# A nanobody against ribonuclease E inhibitor RraB

Our target is bacterial RraB, or possibly one domain of it: MTQTLNRLRKLQITDDEELKLEYFFYTNTQNKAAQLAAEMEKLHYTVKHGVSAGDKNLFIVTGWTTRMKMSDEIVRKWTNKMCETGYIFDCEFDGWETNPDQDDSE

Our starting nanobody, numbered sequentially along the chain: QVQLVESGGGLVQAGGSLRLSCAASGSIGSLRNMGWYRQAPGKQREVVATSHRYGYIRYADSVKGRFTISRDNDKNTVDLQMNNLKPEDTADYYCRAGARVGEYYYLGYWGQGTQVTVSS

Predicted structure:
């Protein structure tokens, strides 16, 4: 985790910077994807889900979080929460990415 | 490290078409999203279209029905077919790819951009 955020520090993004994270989950039924999507909406995250073009039994759930501080502790705790939520809904958490150039008004 | 090279931009009249191409090279074993963003002068960079490795595709509302993204995972390329172009599509267009750099973290890499100008 710490080494991962070092790439953001080299882009001058400090641990006080607040960014939205794009998150990704995979699952094997539309119902599981829809249930996870409802949980993400309770967190006020944006969410979309849909079927994979190459595998009808592969569903993707993805969206953007609210803004969070890019501190190692906050991102680590958030990542653990996403893994736990995925386990509860039988959806595999495949991590996150972000863009340093996010618009603050969004 | 991932390098992205865009091509296909240029000057076109309104109603015309262009096809943008982007090729990824380098440490490319784990690309998740690939896609196109654009930035008009004095405006913020915005998403145009993205294609997930497993084929989930998203478009900005302003381009739905006019633009088509396509991706070749074997060649690590992503193309954007832009039809019925409008002056408001004038912008620098940037390719972006998310590459895995940690267990749960992907880092976005950007191309240098290609200019599209749509004249009336």
């Amino acid at each position: 985790m710490t080494q991962t955020l070092n790439r953001l520090r080299k882009l001058q993004i400090t641990d006080d910077e607040e960014l939205k994270l794009e998150y990704f989950f995979y699952t094997n039924t539309q119902n599981k994807a829809a249930q996870l999507a409802a949980e993400m909406e309770k967190l006020h995250y944006t969410v979309k889900h849909g079927v994979s073009a190459g595998d009808k039994n592969l569903f993707i759930v993805t969206g953007w979080t609210t803004r969070m501080k890019m501190s190692d502790e906050i991102v680590r705790k958030w990542t653990n929460k996403m893994c736990e939520t995925g386990y509860i809904f039988d959806c595999e958490f495949d991590g996150w990415e972000t863009n340093p150039d996010q618009d603050d008004s969004e | 490290q991932v390098q992205l090279v865009e091509s296909g931009g240029g000057l076109v009249q309104a109603g015309g078409s262009l096809r943008l191409s982007c090729a990824a090279s380098g440490s490319i074993g784990s690309l998740r999203n690939m896609g196109w963003y654009r930035q008009a002068p004095g405006k913020q960079r915005e998403v145009v279209a993205t294609s997930h490795r497993y084929g989930y595709i998203r478009y900005a509302d302003s381009v739905k029905g006019r633009f088509t993204i396509s991706r070749d995972n074997d060649k690590n390329t992503v193309d954007l077919q832009m039809n019925n172009l409008k002056p408001e599509d004038t912008a620098d267009y940037y390719c972006r790819a998310g590459a895995r750099v940690g267990e749960y973290y992907y880092l976005g890499y950007w191309g240098q951009g290609t200019q599209v100008t749509v004249s009336s």

Every structure and binding effect here is a computed prediction rather than a measurement.

## 1. Y104D

The binder bearing Y104D is predicted to stick to the target worse than the starting design, our first baseline, so we drop it. In CDR3, Y104 lies against the target's T79, C83, F93 and G95 and shares a backbone hydrogen bond with target W96. With aspartate, no reliable pose emerges. A negative charge plausibly suits this largely nonpolar patch poorly.

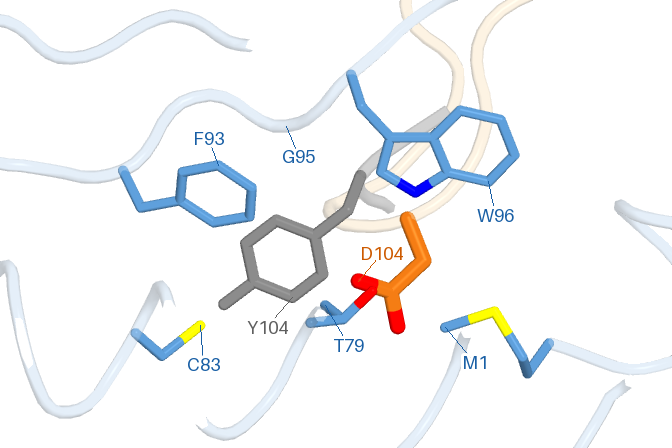
Y104D, overlaid on the earlier pose near target T79, C83, F93 and W96, with the old side chain gray, the new one orange and target residues blue. Here and below, any dashes link polar atoms that lie close in one sampled model; the discussion ignores those that don't recur across predictions.

## 2. G102K

In the G102K variant, predicted recognition of the target is poorer than in the baseline, which stays. This CDR3 glycine has no steady contact to lose, yet lysine leaves the binder's placement uncertain. The contacts don't explain it; perhaps the loop needs glycine's flexibility.

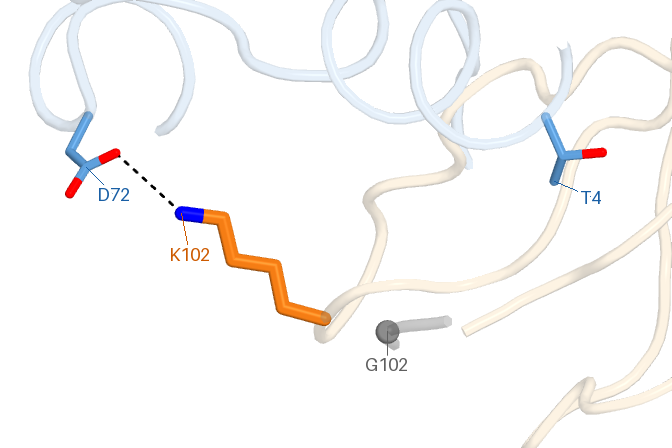
G102K with target T4 and D72.

## 3. V101A

Relative to the baseline, V101A raises predicted affinity, and we carry it forward. In CDR3, valine only grazes target R7, whereas alanine rests against it, so the smaller side chain may let the loop settle closer. Elsewhere, binder G55 gains a backbone hydrogen bond with target A53, while binder R32 loses its salt bridges to target D94 and E97.

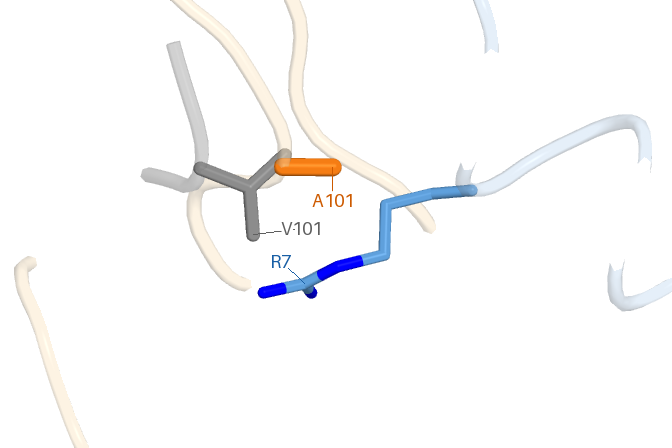
V101A with target R7.

## 4. Y106R

Where Y106R is made, predicted affinity falls steeply, and we keep the tyrosine. This CDR3 residue pairs its backbone with target W96 and leans on target E97. You might expect arginine to welcome a neighboring glutamate, but the model finds no convincing arrangement. The ring may help hold the backbone pairing in place.

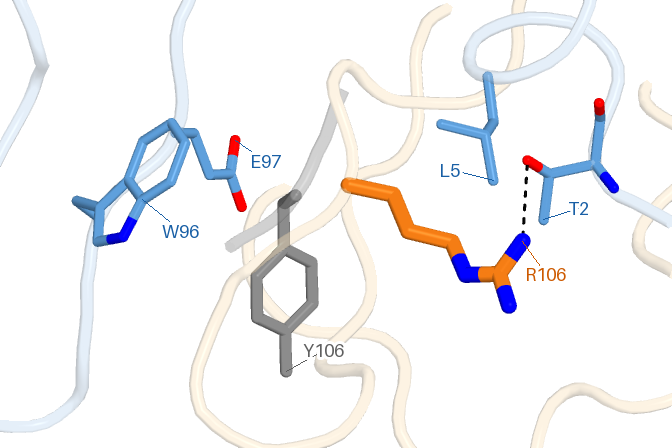
Y106R with target T2, L5, W96 and E97.

## 5. Y54L

The binder bearing Y54L is expected to stick better than the baseline, and it takes over. In CDR2, tyrosine touches target Y26 and L58, with a backbone hydrogen bond to target S52. Leucine keeps all of that and also reaches target I60. The ring may simply be bulkier than this spot favors.

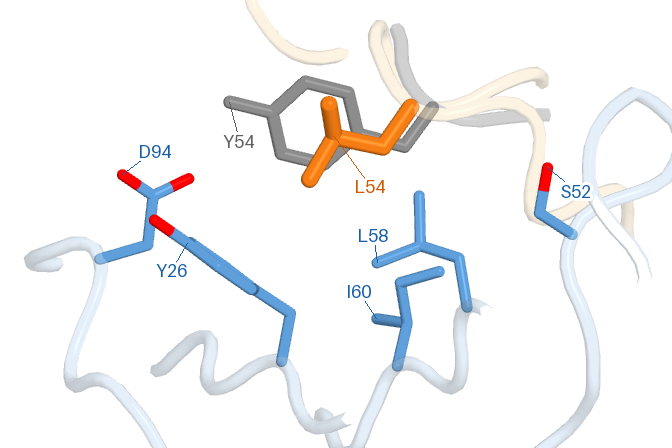
Y54L with target Y26, S52, L58 and I60.

## 6. R96P

In the R96P variant, modelled recognition is far poorer, so the baseline stands. At the base of CDR3, R96 forms a salt bridge with target E97 and a hydrogen bond to target N99. With proline, there is no trustworthy pose. Proline cannot make those side-chain bonds, but it also restricts the backbone and removes its amide hydrogen, which could distort the loop's foundation.

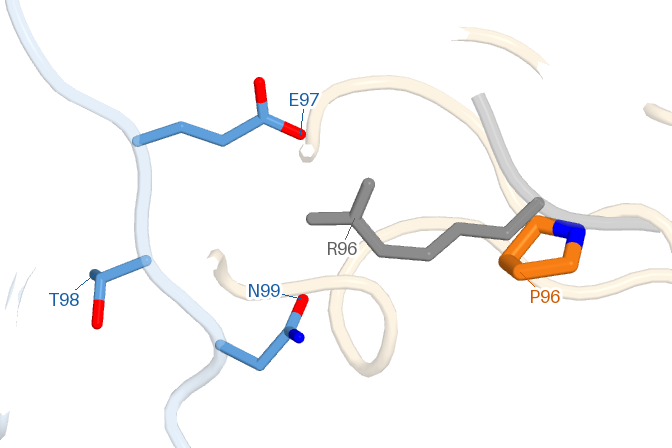
R96P, overlaid on the earlier pose, with target E97, T98 and N99.

## 7. Y104E

Against the baseline, Y104E sharply lowers predicted affinity, and we discard it. Here the tyrosine's only steady contact is its backbone hydrogen bond with target W96, and the glutamate variant cannot be placed with confidence. Both acids now fare poorly, which suggests that negative charge is unwelcome at this position.

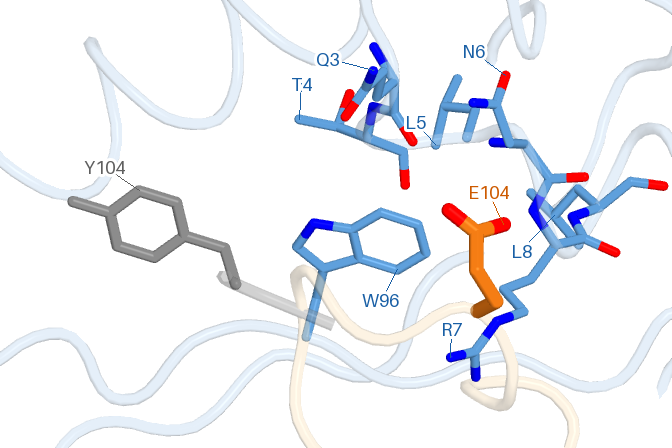
Y104E, overlaid on the earlier pose, with target Q3 through L8 and W96.

## 8. I57L

Where I57L is made, predicted affinity is roughly preserved, and we stay with isoleucine. This CDR2 residue just brushes target A53, and leucine makes no lasting contact. Swapping similar side chains at the edge of the interface seems to matter little.

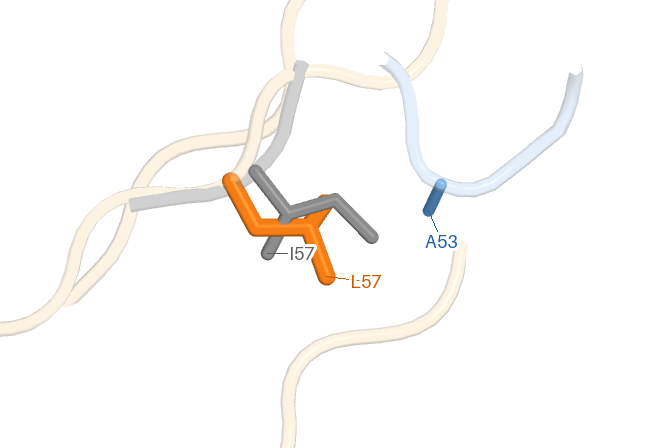
I57L with target A53.

## 9. L54T+Y56L

The binder bearing L54T+Y56L is predicted to stick far worse than the baseline, so neither mutation stays. In CDR2, L54 covers target Y26, L58 and I60, while Y56 spreads over target H49, G50, I60 and T62. With both side chains smaller, the binding pose is unresolved. Lost packing is a reasonable guess, but we cannot apportion the blame.

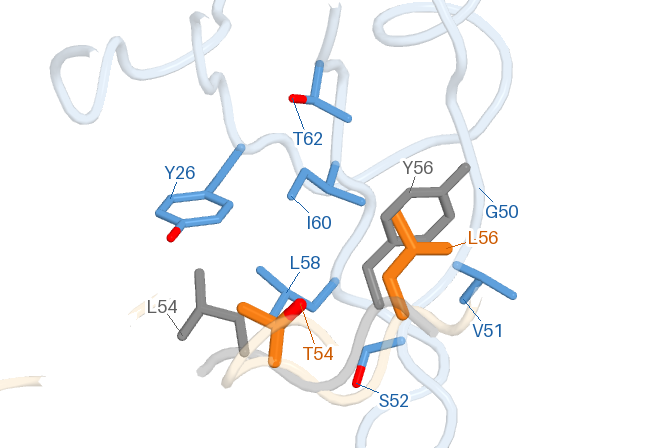
L54T+Y56L with target Y26, G50, L58, I60 and T62.

## 10. R32N

In the R32N variant, predicted recognition is greatly improved, giving us a new baseline. This CDR1 arginine, already without its salt bridges, lies on target F24 and hydrogen-bonds to the backbone of target D94 and W96. Asparagine trades those contacts for a hydrogen bond to target E97. A short amide may be easier to accommodate than a long, flexible charged chain, though the contacts hardly explain so large a gain.

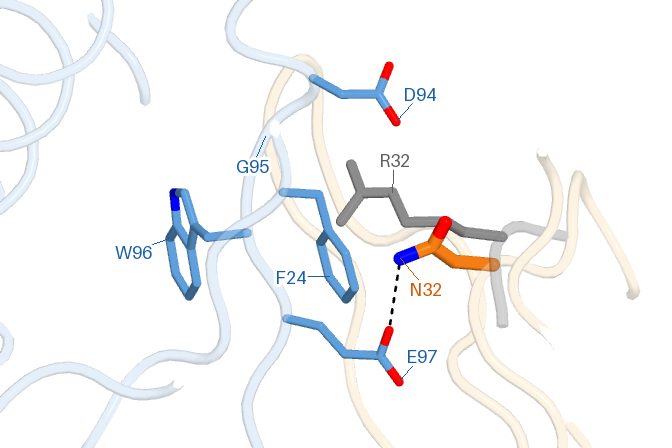
R32N with target F24, D94, W96 and E97.

## 11. G55V+L107V

Relative to the baseline, G55V+L107V greatly lowers computed affinity, and we leave both behind. In CDR2, V55 keeps glycine's backbone bond with target A53 and adds packing on target Y26 and L58, but binder L54 loses its hold on target Y26 and S52. In CDR3, position 107 moves from target R7 and L8 to P100. Binder N32 also loses its bond to target E97, although binder H52 and R53 gain contacts. Either valine could be responsible; notice that new contacts can come at a neighbor's expense.

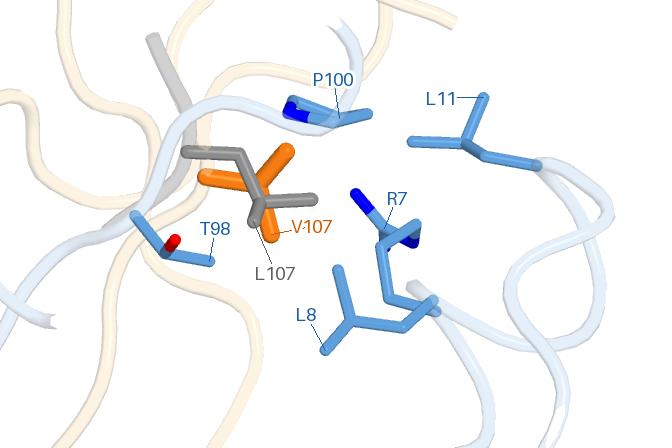
The L107V mutation with target R7, L8, L11 and P100.

## 12. L54G

Where L54G is made, predicted affinity holds about level, and we retain leucine. Its packing on target Y26 and I60 and its backbone bond to target S52 give way to a backbone bond with target A53. The pose shifts: binder N32 meets target F24, and binder N33 moves from F24 to target E97. That rearrangement may compensate, so a hydrophobic side chain at 54 appears optional.

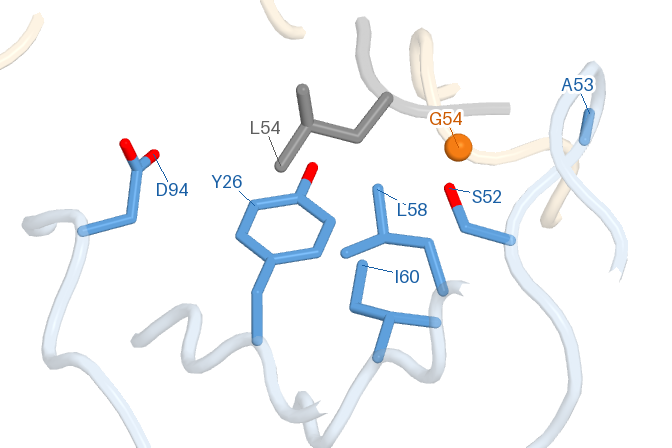
L54G with target Y26, S52, A53 and I60.

## 13. R96I+Y105F

The binder bearing R96I+Y105F is predicted to stick better than the baseline, and both mutations go forward. I96 gives up arginine's bonds to target E97 and N99 and has no steady target contact. Further along CDR3, Y105 touches target Q3, L5 and W96 and hydrogen-bonds to the backbone of target T4; without the hydroxyl, F105 nestles against target L8, W96 and T98. Binder L107 also exchanges target L8 for L11 and P100.

Better nonpolar packing may explain the gain, though we cannot credit either mutation alone. Since the salt bridge is dispensable here, proline's earlier effect more likely arises from the backbone.

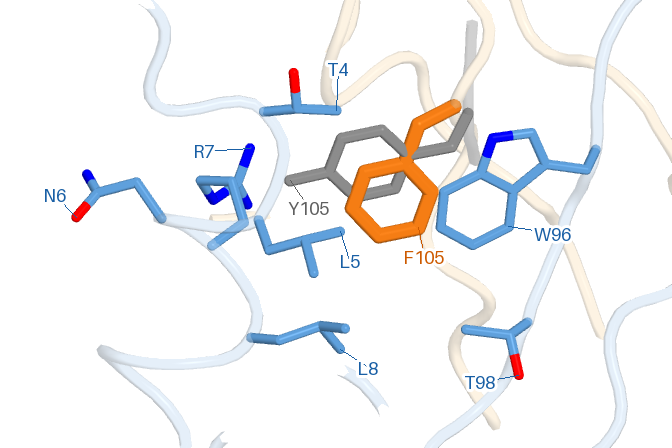
The Y105F mutation with target T4, L5, L8, W96 and T98.

## 14. Y106N

In the Y106N variant, predicted recognition is poorer than in the baseline, which we keep. Asparagine preserves the backbone pairing with target W96 and T98 and the contact with target E97, even adding a hydrogen bond to the W96 backbone. But binder F105 leaves target T98, and binder N33 and G108 lose backbone bonds to target E97 and N99, respectively. Again, tyrosine seems to support the surrounding interface.

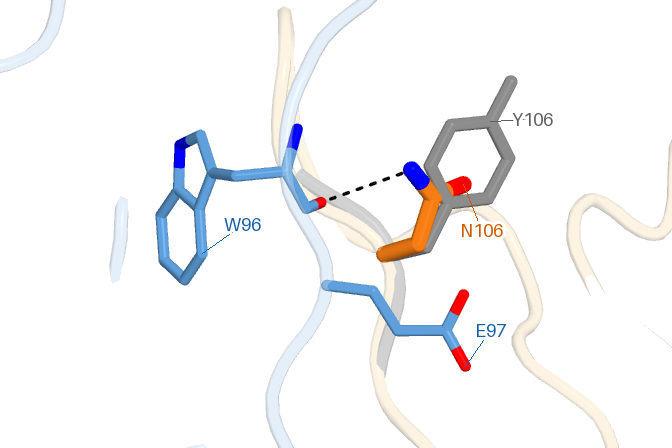
Y106N with target W96 and E97.

## 15. Y56A

Against the baseline, Y56A lowers predicted affinity, so tyrosine stays. Its ring covers target H49, G50, I60 and T62, whereas alanine reaches only I60. Binder G108 loses its bond to target N99, and scattered gains elsewhere apparently fall short. This stretch of target sheet seems to favor a broad, flat side chain.

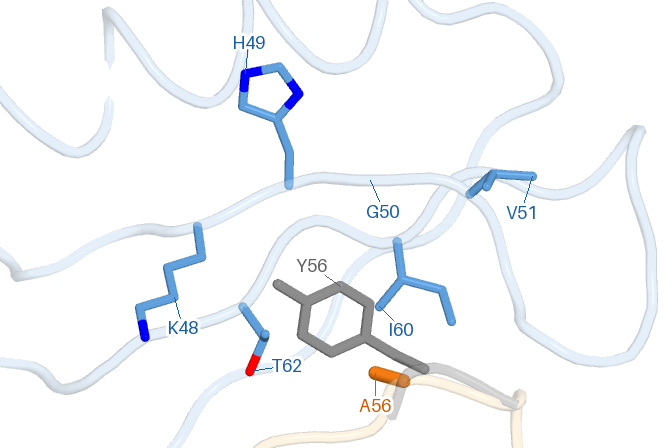
Y56A with target H49, G50, I60 and T62.

## 16. G98L

Where G98L is made, modelled affinity drops a long way, and we keep glycine. This CDR3 residue hardly meets target E97, while leucine presses on both E97 and target F24. Binder N32 switches from E97 to target F24 and D94, and binder N33 loses its hydrogen bonds to target E22 and E97. The added bulk probably crowds CDR1 away from its polar partners.

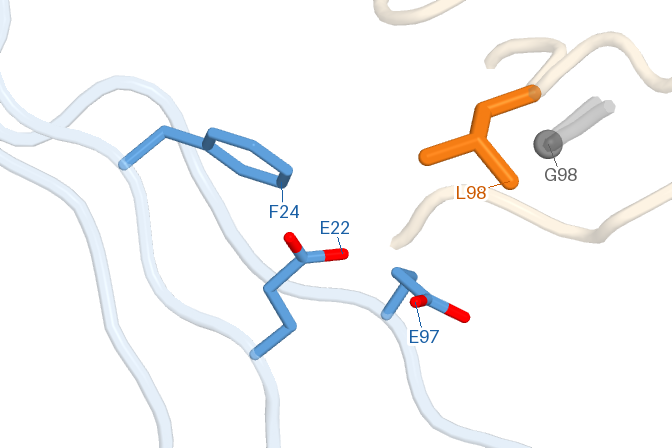
G98L with target E22, F24 and E97.

## 17. Y56F+Y104N

The binder bearing Y56F+Y104N is expected to stick about as well as the baseline, which remains in place. F56 keeps tyrosine's contacts and adds target K48, suggesting that the ring matters more than the hydroxyl. N104 gives up the packing on target T79, C83, F93 and G95, but keeps the backbone bond with target W96 and adds a hydrogen bond to the backbone of target D94. A neutral amide looks tolerable where acids are not, although one mutation could be masking the other's cost.

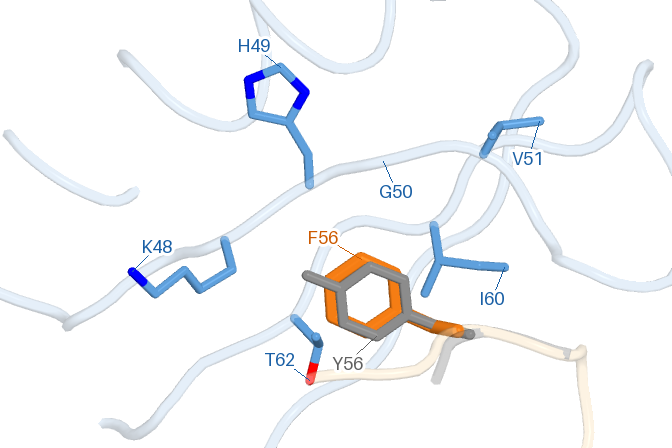
The Y56F mutation with target K48, H49, G50, I60 and T62.

## 18. L107H

In the L107H variant, predicted recognition is far poorer, and the baseline holds. Leucine spans target L11 and P100, while histidine touches only L11. Binder A101 also leaves target R7, and binder G108 loses its bond to target N99. A polar ring likely fits this nonpolar spot badly and unsettles the rest of CDR3.

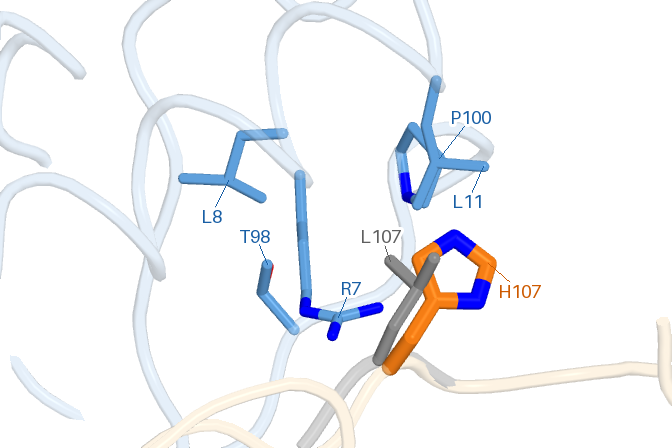
L107H with target R7, L11 and P100.

## What RraB wants from a binder

Our best design comes from variant 13 and carries R32N+Y54L+R96I+V101A+Y105F. It has a confidently modelled interface and is predicted to bind far better than the starting nanobody.

Its sequence is: QVQLVESGGGLVQAGGSLRLSCAASGSIGSLNNMGWYRQAPGKQREVVATSHRLGYIRYADSVKGRFTISRDNDKNTVDLQMNNLKPEDTADYYCIAGARAGEYFYLGYWGQGTQVTVSS

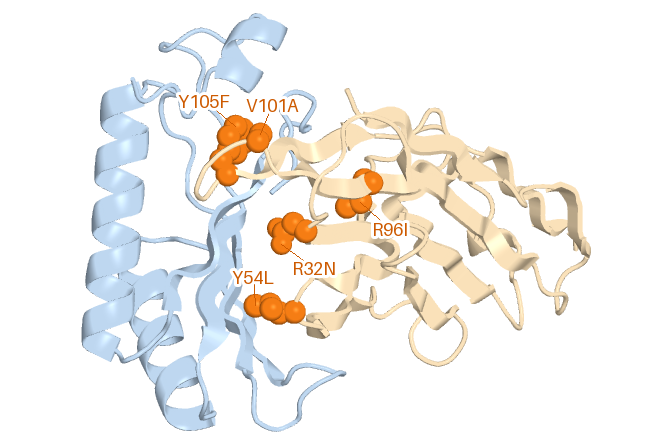
The final complex, with the target pale blue, the binder pale orange and the side chains that differ from the start as orange spheres.

So what do the predictions favor? They favor a CDR3 whose backbone pairs with the target, through binder positions 104, 106 and 108 against target W96, T98 and N99. Around that pairing, they favor an uncharged residue at 104, tyrosine at 106, leucine at 107 against target L11 and P100, and a small alanine at 101 against target R7. Phenylalanine at 105 and isoleucine at 96 are favored together.

In CDR1, the preference is for a short amide at 32, with binder N32 and N33 hydrogen-bonding to the target's glutamates. In CDR2, it is for an aromatic ring at 56 over target H49, G50, I60 and T62. Leucine beats tyrosine at 54, though glycine does about as well in a shifted pose.

The predictions argue against acids at binder position 104, proline at 96, arginine or asparagine at 106, histidine at 107, and bulky replacements for the glycines at 98 and 102. Throughout, they tend to favor side chains that fit without displacing their neighbors, even at the price of a salt bridge.